# Reading an Interface: A Helical Minibinder on an Anti-Anti-Sigma Factor

The target is an anti-anti-sigma factor from Thermomonosporaceae, possibly one domain of a longer protein. Proteins of this family help control transcription by binding anti-sigma factors.

Target sequence: MTVWRITDGEGGLDSGARAAAPRYDIVEHDTALLRIAAASASPRLQMSGEIDVSNAPDVGNALHAAQARMPGDLHVDLTAVEFVDVAGLRAFTKAARDLDEHGRLLVLHAVSPHIDRLFAMIGWHTSPGLQIHCRPRR

The binder is an 88-residue helical minibinder.

Starting binder sequence: HSESEEEISEEEIERLIMERVRSLKRTAERNPELFIEILEELVEASKGNPKRKAILLRILELFGEEKVELPPVFARRVEELVREFKAQ

This is the structural model for those sequences.
């Protein structure tokens, strides 16, 4: 089991880190609505909050920066994301298409069943380069 | 999505459609260029899939009822895309 450390970052996010060592030491975006952090040591990002048209460009920029920083499949932790509008869904599918051109995948983890259904309803779940791993239904 | 045997109620489908309509409205109001790109991609994803075409048709009908004002160049592009979509 890998021990993870939560990044304290600027602004003191969490003082009570458990065994999960955060590897998300780059803060790409940090507003009241959405936080995006990336790992400097692996092609991983973590997002928390809500993604909508006001911040979908920031999601795209963070994904692009992570893609440029390291090779390999890009992994995004969406555990703390409960809402994504159509502009946000597009930011993910566009990043996936860009990665696919280089034989790489965008892998979305812990996607809520609601967001998974939204991808599927409009047919974007099969976008080139995209993999979606859904949270268990409750 | 109905690829599995899992049932999605008509109420849930309508709720998802309404979320998309509200999302498209916000996008059109805040960033019409992005809105056009999204609409183009929605139309493309519907090709060859009658269920997605029906869903997108419903979304576009409801979106039209919102009467979003767009700059003329974008409004003309929307009209072209909708015409092409309905003709396919």
């Amino acid at each position: 089991m890998t021990v993870w450390r939560i990044t304290d970052g600027e602004g003191g996010l969490d003082s009570g880190a458990r065994a999960a060592a955060p590897r998300y030491d780059i803060v790409e975006h940090d507003t009241a609505l959405l936080r995006i952090a990336a790992a400097s040591a692996s092609p991983r990002l973590q997002m928390s909050g809500e993604i909508d048209v006001s911040n979908a460009p920031d999601v795209g920029n963070a994904l692009h920066a992570a893609q440029a920083r390291m090779p390999g499949d890009l992994h995004v932790d969406l555990t703390a994301v409960e809402f994504v509008d159509v502009a946000g869904l597009r930011a993910f599918t566009k990043a996936a298409r860009d990665l696919d051109e280089h034989g790489r995948l965008l892998v979305l983890h812990a996607v809520s069943p609601h967001i998974d259904r939204l991808f599927a309803m409009i047919g974007w779940h099969t976008s080139p380069g995209l993999q979606i791993h859904c949270r268990p239904r409750r | 999505h109905s690829e599995s045997e899992e049932e999605i109620s008509e109420e849930e489908i309508e709720r998802l459609i309404m979320e998309r309509v509200r999302s498209l409205k916000r996008t059109a109001e805040r960033n019409p260029e992005l809105f056009i790109e999204i609409l183009e991609e929605l139309v493309e994803a519907s090709k060859g899939n009658p269920k997605r075409k029906a869903i997108l048709l419903r979304i576009l009908e409801l979106f039209g009822e919102e009467k979003v004002e767009l700059p003329p160049v974008f409004a003309r592009r929307v009209e072209e895309l909708v015409r092409e979509f309905k003709a396919q």

Structures and outcomes alike are a model's predictions, not laboratory results.

## The site on the target

The target offers a mixed surface. Its apolar part includes Val53, Val86, Leu118, Met121, Ile122 and Trp124. Around this lie charged residues: Asp85, Arg90, Arg97 and Arg117, with His114 nearby.

In the starting model, binder helix 2 runs along much of this surface, helix 3 covers the Arg90 side, and helix 4 reaches target Gly123 and Met121. Each variant below changes the current lead, which at the outset is the starting design.

## Helices 2 and 3 beside Val86 and Arg90

The opening variant puts tyrosine in place of Ser23, in binder helix 2. The serine side chain hydrogen-bonds to the backbone of target Val86 and also packs against that residue. It is tyrosine at position 23 that is being evaluated, and the resulting protein is predicted to be a looser binder of the target than the current lead, which stays unchanged. The model finds no settled contact for the tyrosine. Its bulk is probably hard to fit where a small serine sat.

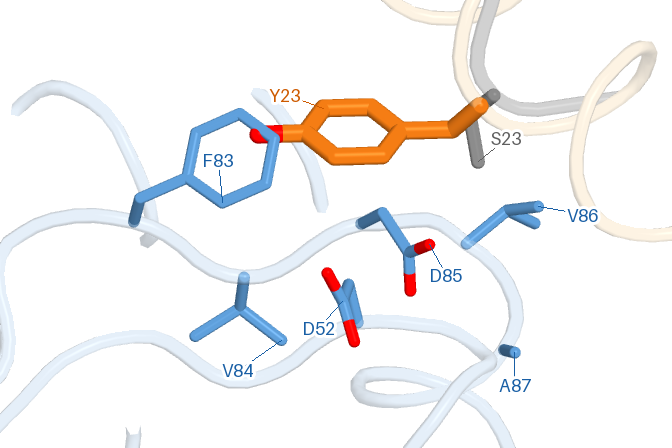
Tyrosine in place of Ser23 (orange, old serine gray), laid onto the earlier pose near target Asp85, Val86 and Ala87 (blue). Here and below, any dashes link polar atoms that lie close in one sampled model; the text follows the consensus of the predictions, so the two can differ.

Next comes tryptophan in place of Glu37, in binder helix 3. Glu37 packs on target Arg90 and forms a salt bridge with it. With tryptophan here, the overall complex seems more loosely bound in the prediction, and the lead is kept. The new side chain has no reliable placement. A likely reason is charge: tryptophan is neutral and cannot replace the salt bridge.

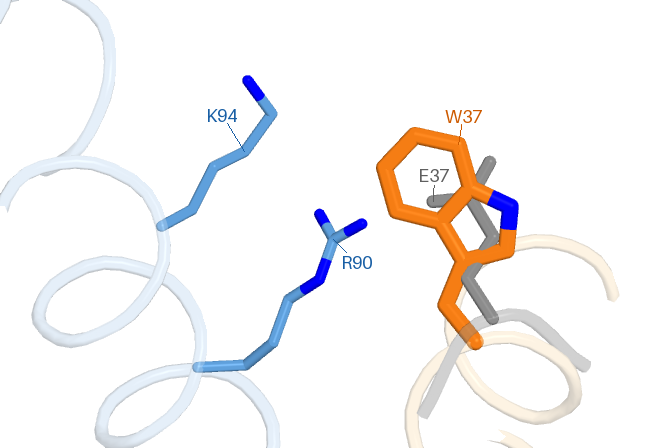
Tryptophan in place of Glu37, laid onto the earlier pose beside target Arg90 and Lys94.

Another variant combines three replacements: tyrosine for Ser23, alanine for Leu34 and arginine for Glu37. Besides the Ser23 and Glu37 contacts already described, it alters Leu34, a helix 3 residue that packs on target Arg90. Predicted affinity for this triple variant goes down, so the lead remains as it was. None of the three new side chains settles into a clear contact. Arginine at position 37 would probably repel target Arg90, though the separate contributions cannot be untangled.

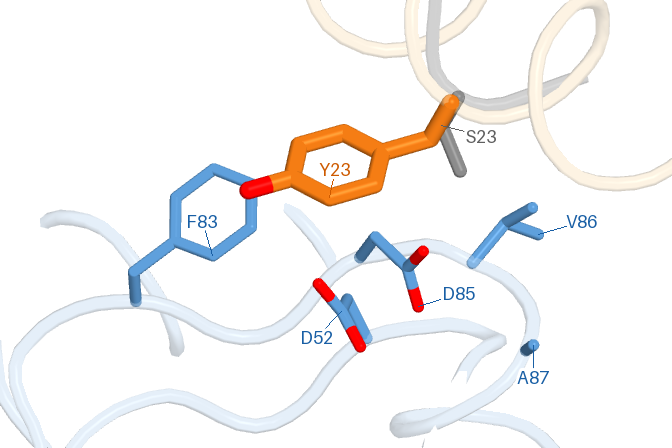
Tyrosine in place of Ser23, from the triple variant, laid onto the earlier pose near target Phe83, Asp85 and Val86.

## The Arg117 contact and the acidic face of helix 3

Here lysine replaces Ile8, arginine replaces Ile17 and asparagine replaces Glu41. In the lead, loop residue Ile8 packs on target Arg117, helix 2 residue Ile17 only grazes target Met121, and helix 3 residue Glu41 makes salt bridges with target Arg90 and Arg97. Set against the current lead, this substitution set is predicted to underperform it, and it is not carried forward. All three replacements lack a dependable contact. Lysine near Arg117 and the loss of negative charge at position 41 both look unfavorable, but the variant does not separate them.

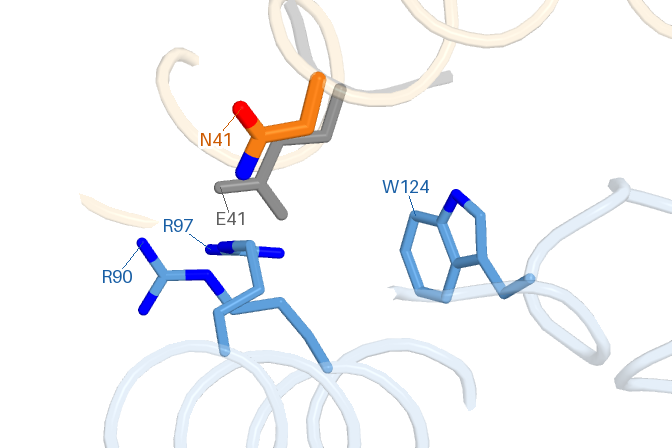
Asparagine in place of Glu41, laid onto the earlier pose near target Arg90, Arg97 and Trp124.

The next variant revisits two of these positions, with phenylalanine for Ile8 and aspartate for Glu41, and adds glycine for Ser23. The old residues touch target Arg117, the Arg90 and Arg97 pair, and Val86, respectively. With these three replacements, the binder is expected to bind more tightly, and it becomes the current lead. Phe8 packs on target Arg117. Asp41 keeps a salt bridge with target Arg90 and packs on target Trp124, while Gly23 makes only slight contact with target Val86. Aspartate probably works here because it retains the acidic charge that asparagine lacks; which replacement matters most is unknown.

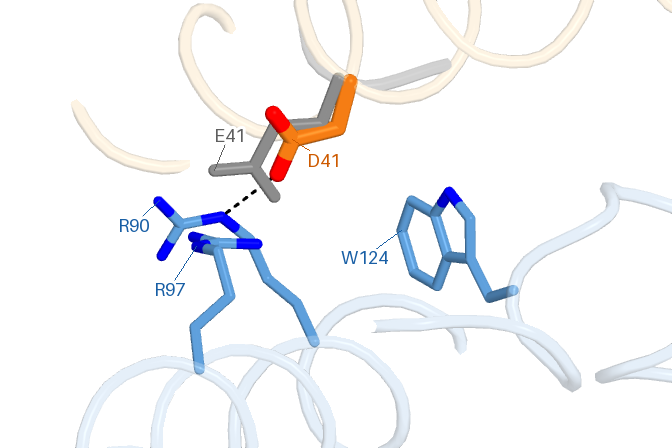
Aspartate in place of Glu41, near target Arg90, Arg97 and Trp124.

Glutamate now stands in place of Leu34, the helix 3 residue that packs on target Arg90. The flag on this replacement is a possible affinity loss, and the predicted loss is large; the lead is retained. Glu34 gains no firm contact, even with a positively charged arginine close by. The position seems to need an apolar side chain more than another acid.

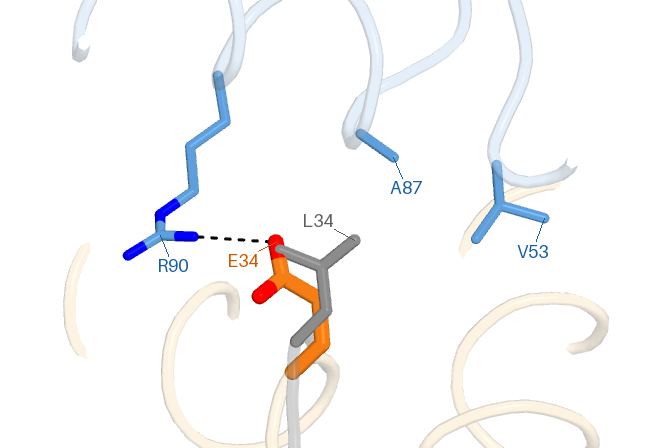
Glutamate in place of Leu34, near target Val53, Ala87 and Arg90.

## From Asp85 to Met121 and Trp124

A paired variant places glutamine for Glu6 and phenylalanine for Arg26. In the starting model, Glu6 in helix 1 forms a salt bridge with target Arg137, and Arg26 in helix 2 forms one with target Asp85. It is this pair that is being evaluated, and the result is predicted to be a looser binder than the current lead, which stands. Neither new side chain has a well-defined contact. Both replacements remove a charge that could pair with the target, a plausible shared cause.

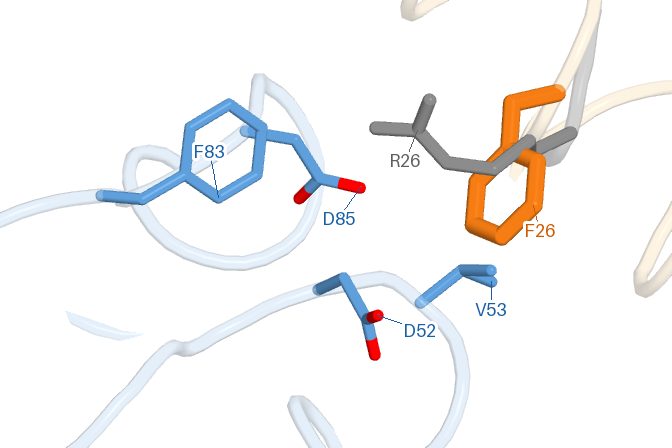
Phenylalanine in place of Arg26, laid onto the earlier pose near target Val53, Phe83 and Asp85.

Leucine for Ile17, histidine for Arg30 and isoleucine for Leu42 are tested together. Ile17 lightly touches target Met121, Arg30 packs on target Val53 and Ser54, and Leu42, in helix 3, packs on target Ile122 and Trp124. With this set, the complex seems much more loosely bound in the prediction, and the lead does not change. No firm contacts emerge at the three positions. Two of the exchanges swap one apolar side chain for another, so the contacts do not explain why the predicted drop is so large.

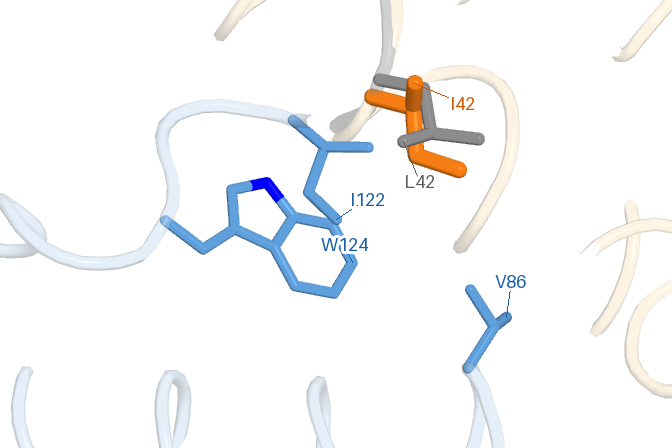
Isoleucine in place of Leu42, laid onto the earlier pose near target Val86, Ile122 and Trp124.

Arg26 is then changed alone, to tyrosine. The arginine's salt bridge with target Asp85 is the contact at stake. Predicted affinity for the tyrosine variant goes down, and Arg26 stays in the lead. Tyrosine finds no stable place in the model. Like phenylalanine, it lacks the positive charge that suits Asp85, and here no other replacement clouds the comparison.

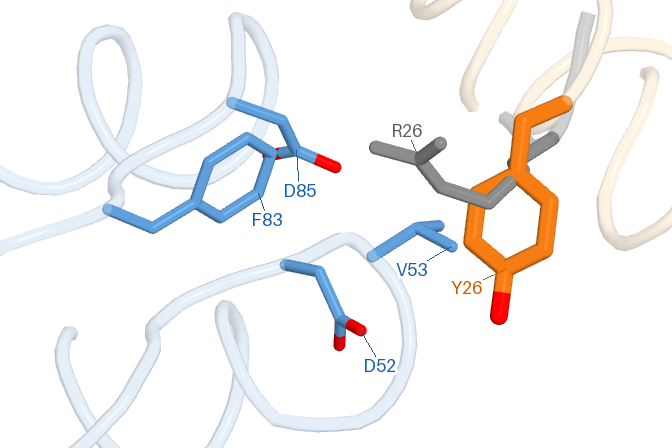
Tyrosine in place of Arg26, laid onto the earlier pose near target Val53, Phe83 and Asp85.

Valine for Glu6 comes paired with phenylalanine for Ile55. Glu6 is the helix 1 partner of target Arg137, while Ile55, in helix 4, packs on target Met121. Standing against the current lead, this pair is predicted to underperform it and is set aside. Both new side chains lack a clear contact. Valine cannot supply the charge of Glu6, and phenylalanine may be too large for the space Ile55 fills, but the two effects remain joined.

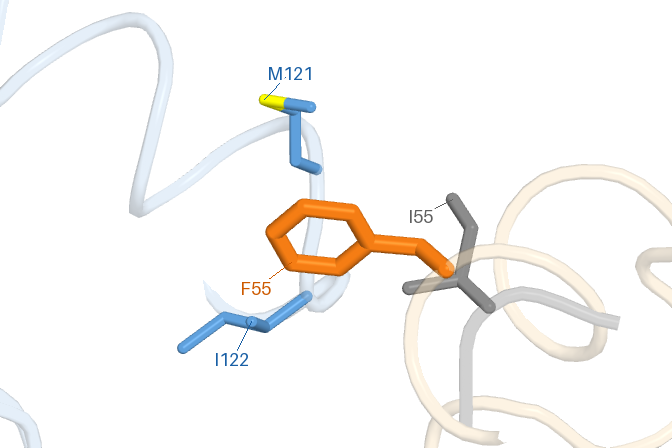
Phenylalanine in place of Ile55, laid onto the earlier pose near target Met121 and Ile122.

Serine for Thr27 and methionine for Arg52 form another pair. Thr27, in helix 2, packs on target Val53; Arg52, in helix 4, packs on target Gly123. With both replacements, the binder is expected to bind far less tightly, so the lead holds. Neither Ser27 nor Met52 shows a trustworthy contact. Serine lacks the methyl group that threonine can offer to Val53, which may contribute, although the effect of Met52 is not isolated.

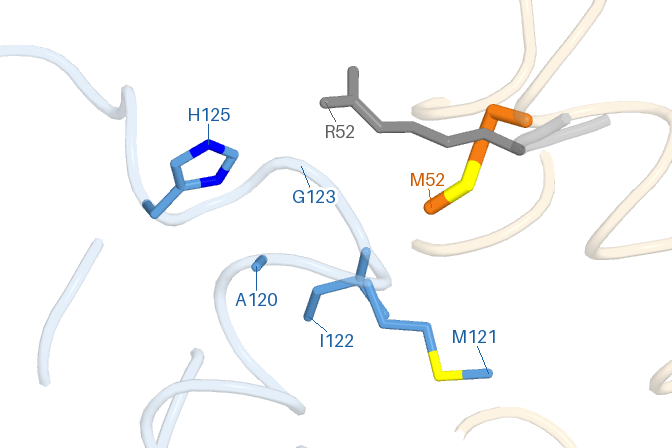
Methionine in place of Arg52, laid onto the earlier pose near target Met121, Gly123 and His125.

## Helix 1 and the rim around Arg117

Two helix 1 residues, Glu3 and Glu7, become alanine and asparagine. Neither glutamate has a lasting contact with the target in the lead. The flag on this pair is a possible affinity gain, and the predicted improvement makes it the current lead. Ala3 and Asn7 make no lasting target contact either. The contacts therefore do not explain the gain, nor show how the two replacements share it.

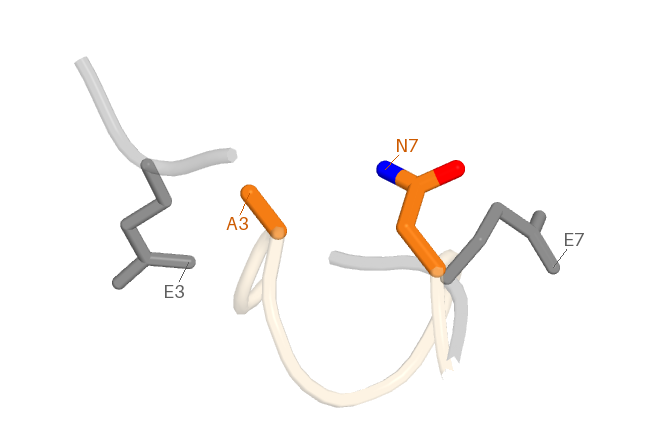
Alanine in place of Glu3 and asparagine in place of Glu7, with the old binder laid onto the new pose and no target residue close enough to draw.

The following variant has tyrosine for Phe8, asparagine for Glu19 and serine for Arg30. Phe8 now packs on target Arg117, Ala120 and Met121; Glu19, in helix 2, hydrogen-bonds to target His114; Arg30 packs on target Val53. It is this trio that is being evaluated, and the result is predicted to be a much looser binder than the current lead, which is retained. All three new side chains are left without a sure contact. Tyrosine's added hydroxyl may sit poorly beside apolar Ala120 and Met121, but the other changes could matter as much.

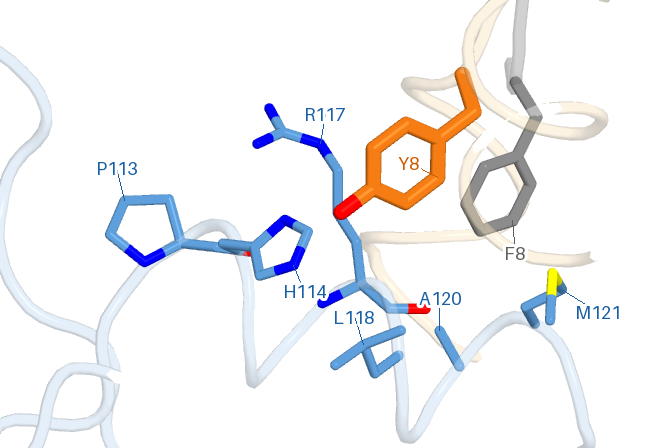
Tyrosine in place of Phe8, laid onto the earlier pose near target Arg117, Ala120 and Met121.

Asparagine for Ser4, in helix 1, is joined by glutamate for Lys86, in helix 5. Neither old residue has a consistent target contact. With this pair, the overall complex seems more loosely bound in the prediction, and the lead is unchanged. The new residues stay clear of steady contacts too, while binder Arg30 loses its packing on target Val53. That loss may play a part, but the contacts do not show how the replacements would cause it.

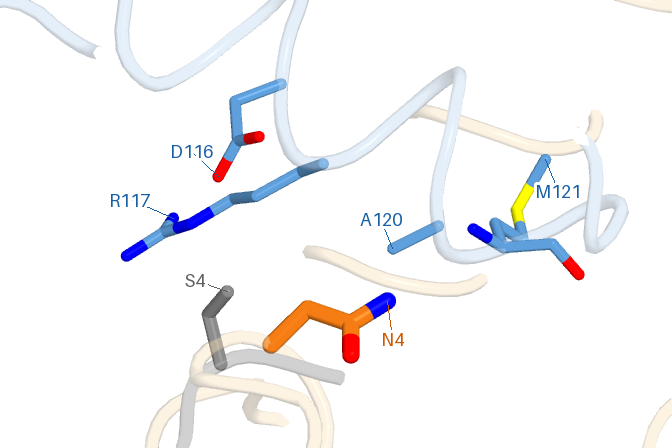
Asparagine in place of Ser4, near target Asp116, Arg117 and Met121.

## Helix 2 across the Met121 patch, and its borders

Serine for Glu19, glutamate for Asp41 and serine for Arg52 are combined. Glu19 hydrogen-bonds to target His114, Asp41 bridges to target Arg90 and Arg97 while packing on target Trp124, and Arg52 packs on target Gly123. Predicted affinity for the trio goes down sharply, and the lead is kept. No replacement has a well-supported contact. The two serines are shorter and uncharged, so they probably cannot make up for the side chains they replace; the effect of Glu41 alone is unresolved.

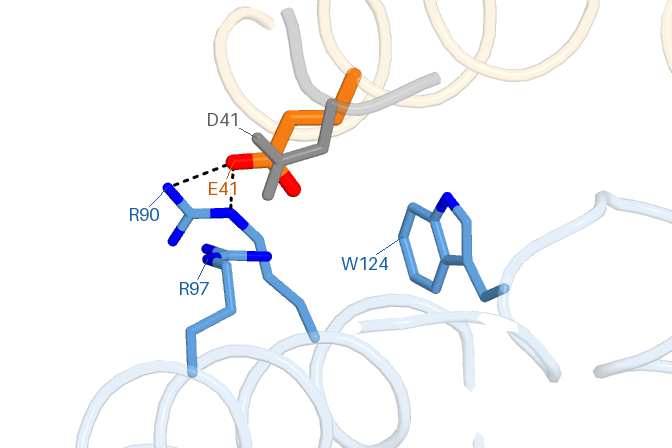
Glutamate in place of Asp41, laid onto the earlier pose near target Arg90, Arg97 and Trp124.

Valine is tested alone in place of Arg20, in helix 2. The arginine packs on target Val86, Leu118 and Met121. Measured against the current lead, the valine variant is predicted to outperform it by a wide margin, and it becomes the new lead. Val20 itself touches only target Val86, but contacts appear elsewhere: the backbone of binder Asn7 hydrogen-bonds to target Arg117, and binder Ile13 and Ile17 pack on target Met121. A small apolar side chain probably suits this greasy patch better than a long charged one.

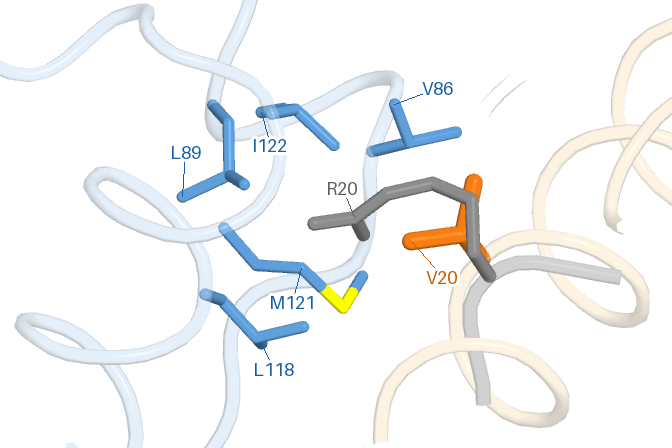
Valine in place of Arg20, near target Val86, Leu118 and Met121.

This valine variant is the best design overall, and its predicted improvement over the starting design is large. It carries Ala3, Asn7, Phe8, Val20, Gly23 and Asp41.

Final binder sequence: HSASEENFSEEEIERLIMEVVRGLKRTAERNPELFIEILEDLVEASKGNPKRKAILLRILELFGEEKVELPPVFARRVEELVREFKAQ

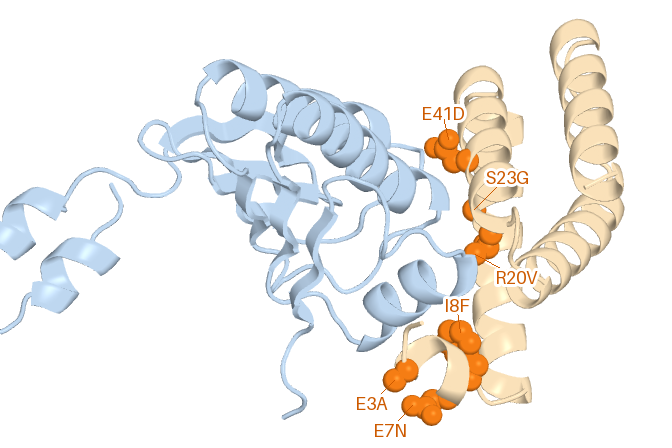
The whole final complex, with the target pale blue, the binder pale orange and the side chains changed from the start shown as orange spheres.

## What this target wants from a binder

The predictions favor an apolar center on helix 2. Binder Ile13, Leu16 and Ile17 meet target Met121, while Val20 and Leu24 meet target Val86. The clearest lesson is at position 20, where valine alone brings a large predicted gain over arginine. Position 23 favors something small: tyrosine alone is predicted to weaken binding, while glycine is tolerated within a favorable trio.

Around that center, charge should complement the target. Arg26 suits target Asp85, and both aromatic replacements fare worse, one of them tested alone. Glu37 suits target Arg90; tryptophan alone is unfavorable, and arginine also fails in company. Position 41 appears to want an acid facing target Arg90 and Arg97. Aspartate is the form carried forward, though its advantage over glutamate is never isolated.

Leu34 is best left apolar, since glutamate alone brings a large predicted loss. At position 8, phenylalanine is the favored choice against target Arg117 and Met121, while lysine and tyrosine appear only in unfavorable combinations. Glu19, Thr27, Leu42, Arg52 and Ile55 are also sensible to keep, but with less certainty, because their replacements were always tested alongside others.

The things to avoid are bulk beside target Val86, lost or reversed charge beside Asp85 and Arg90, and a long charged side chain at position 20. Residues away from the interface deserve care as well: changes there shift the predictions in both directions, for reasons the contacts do not reveal.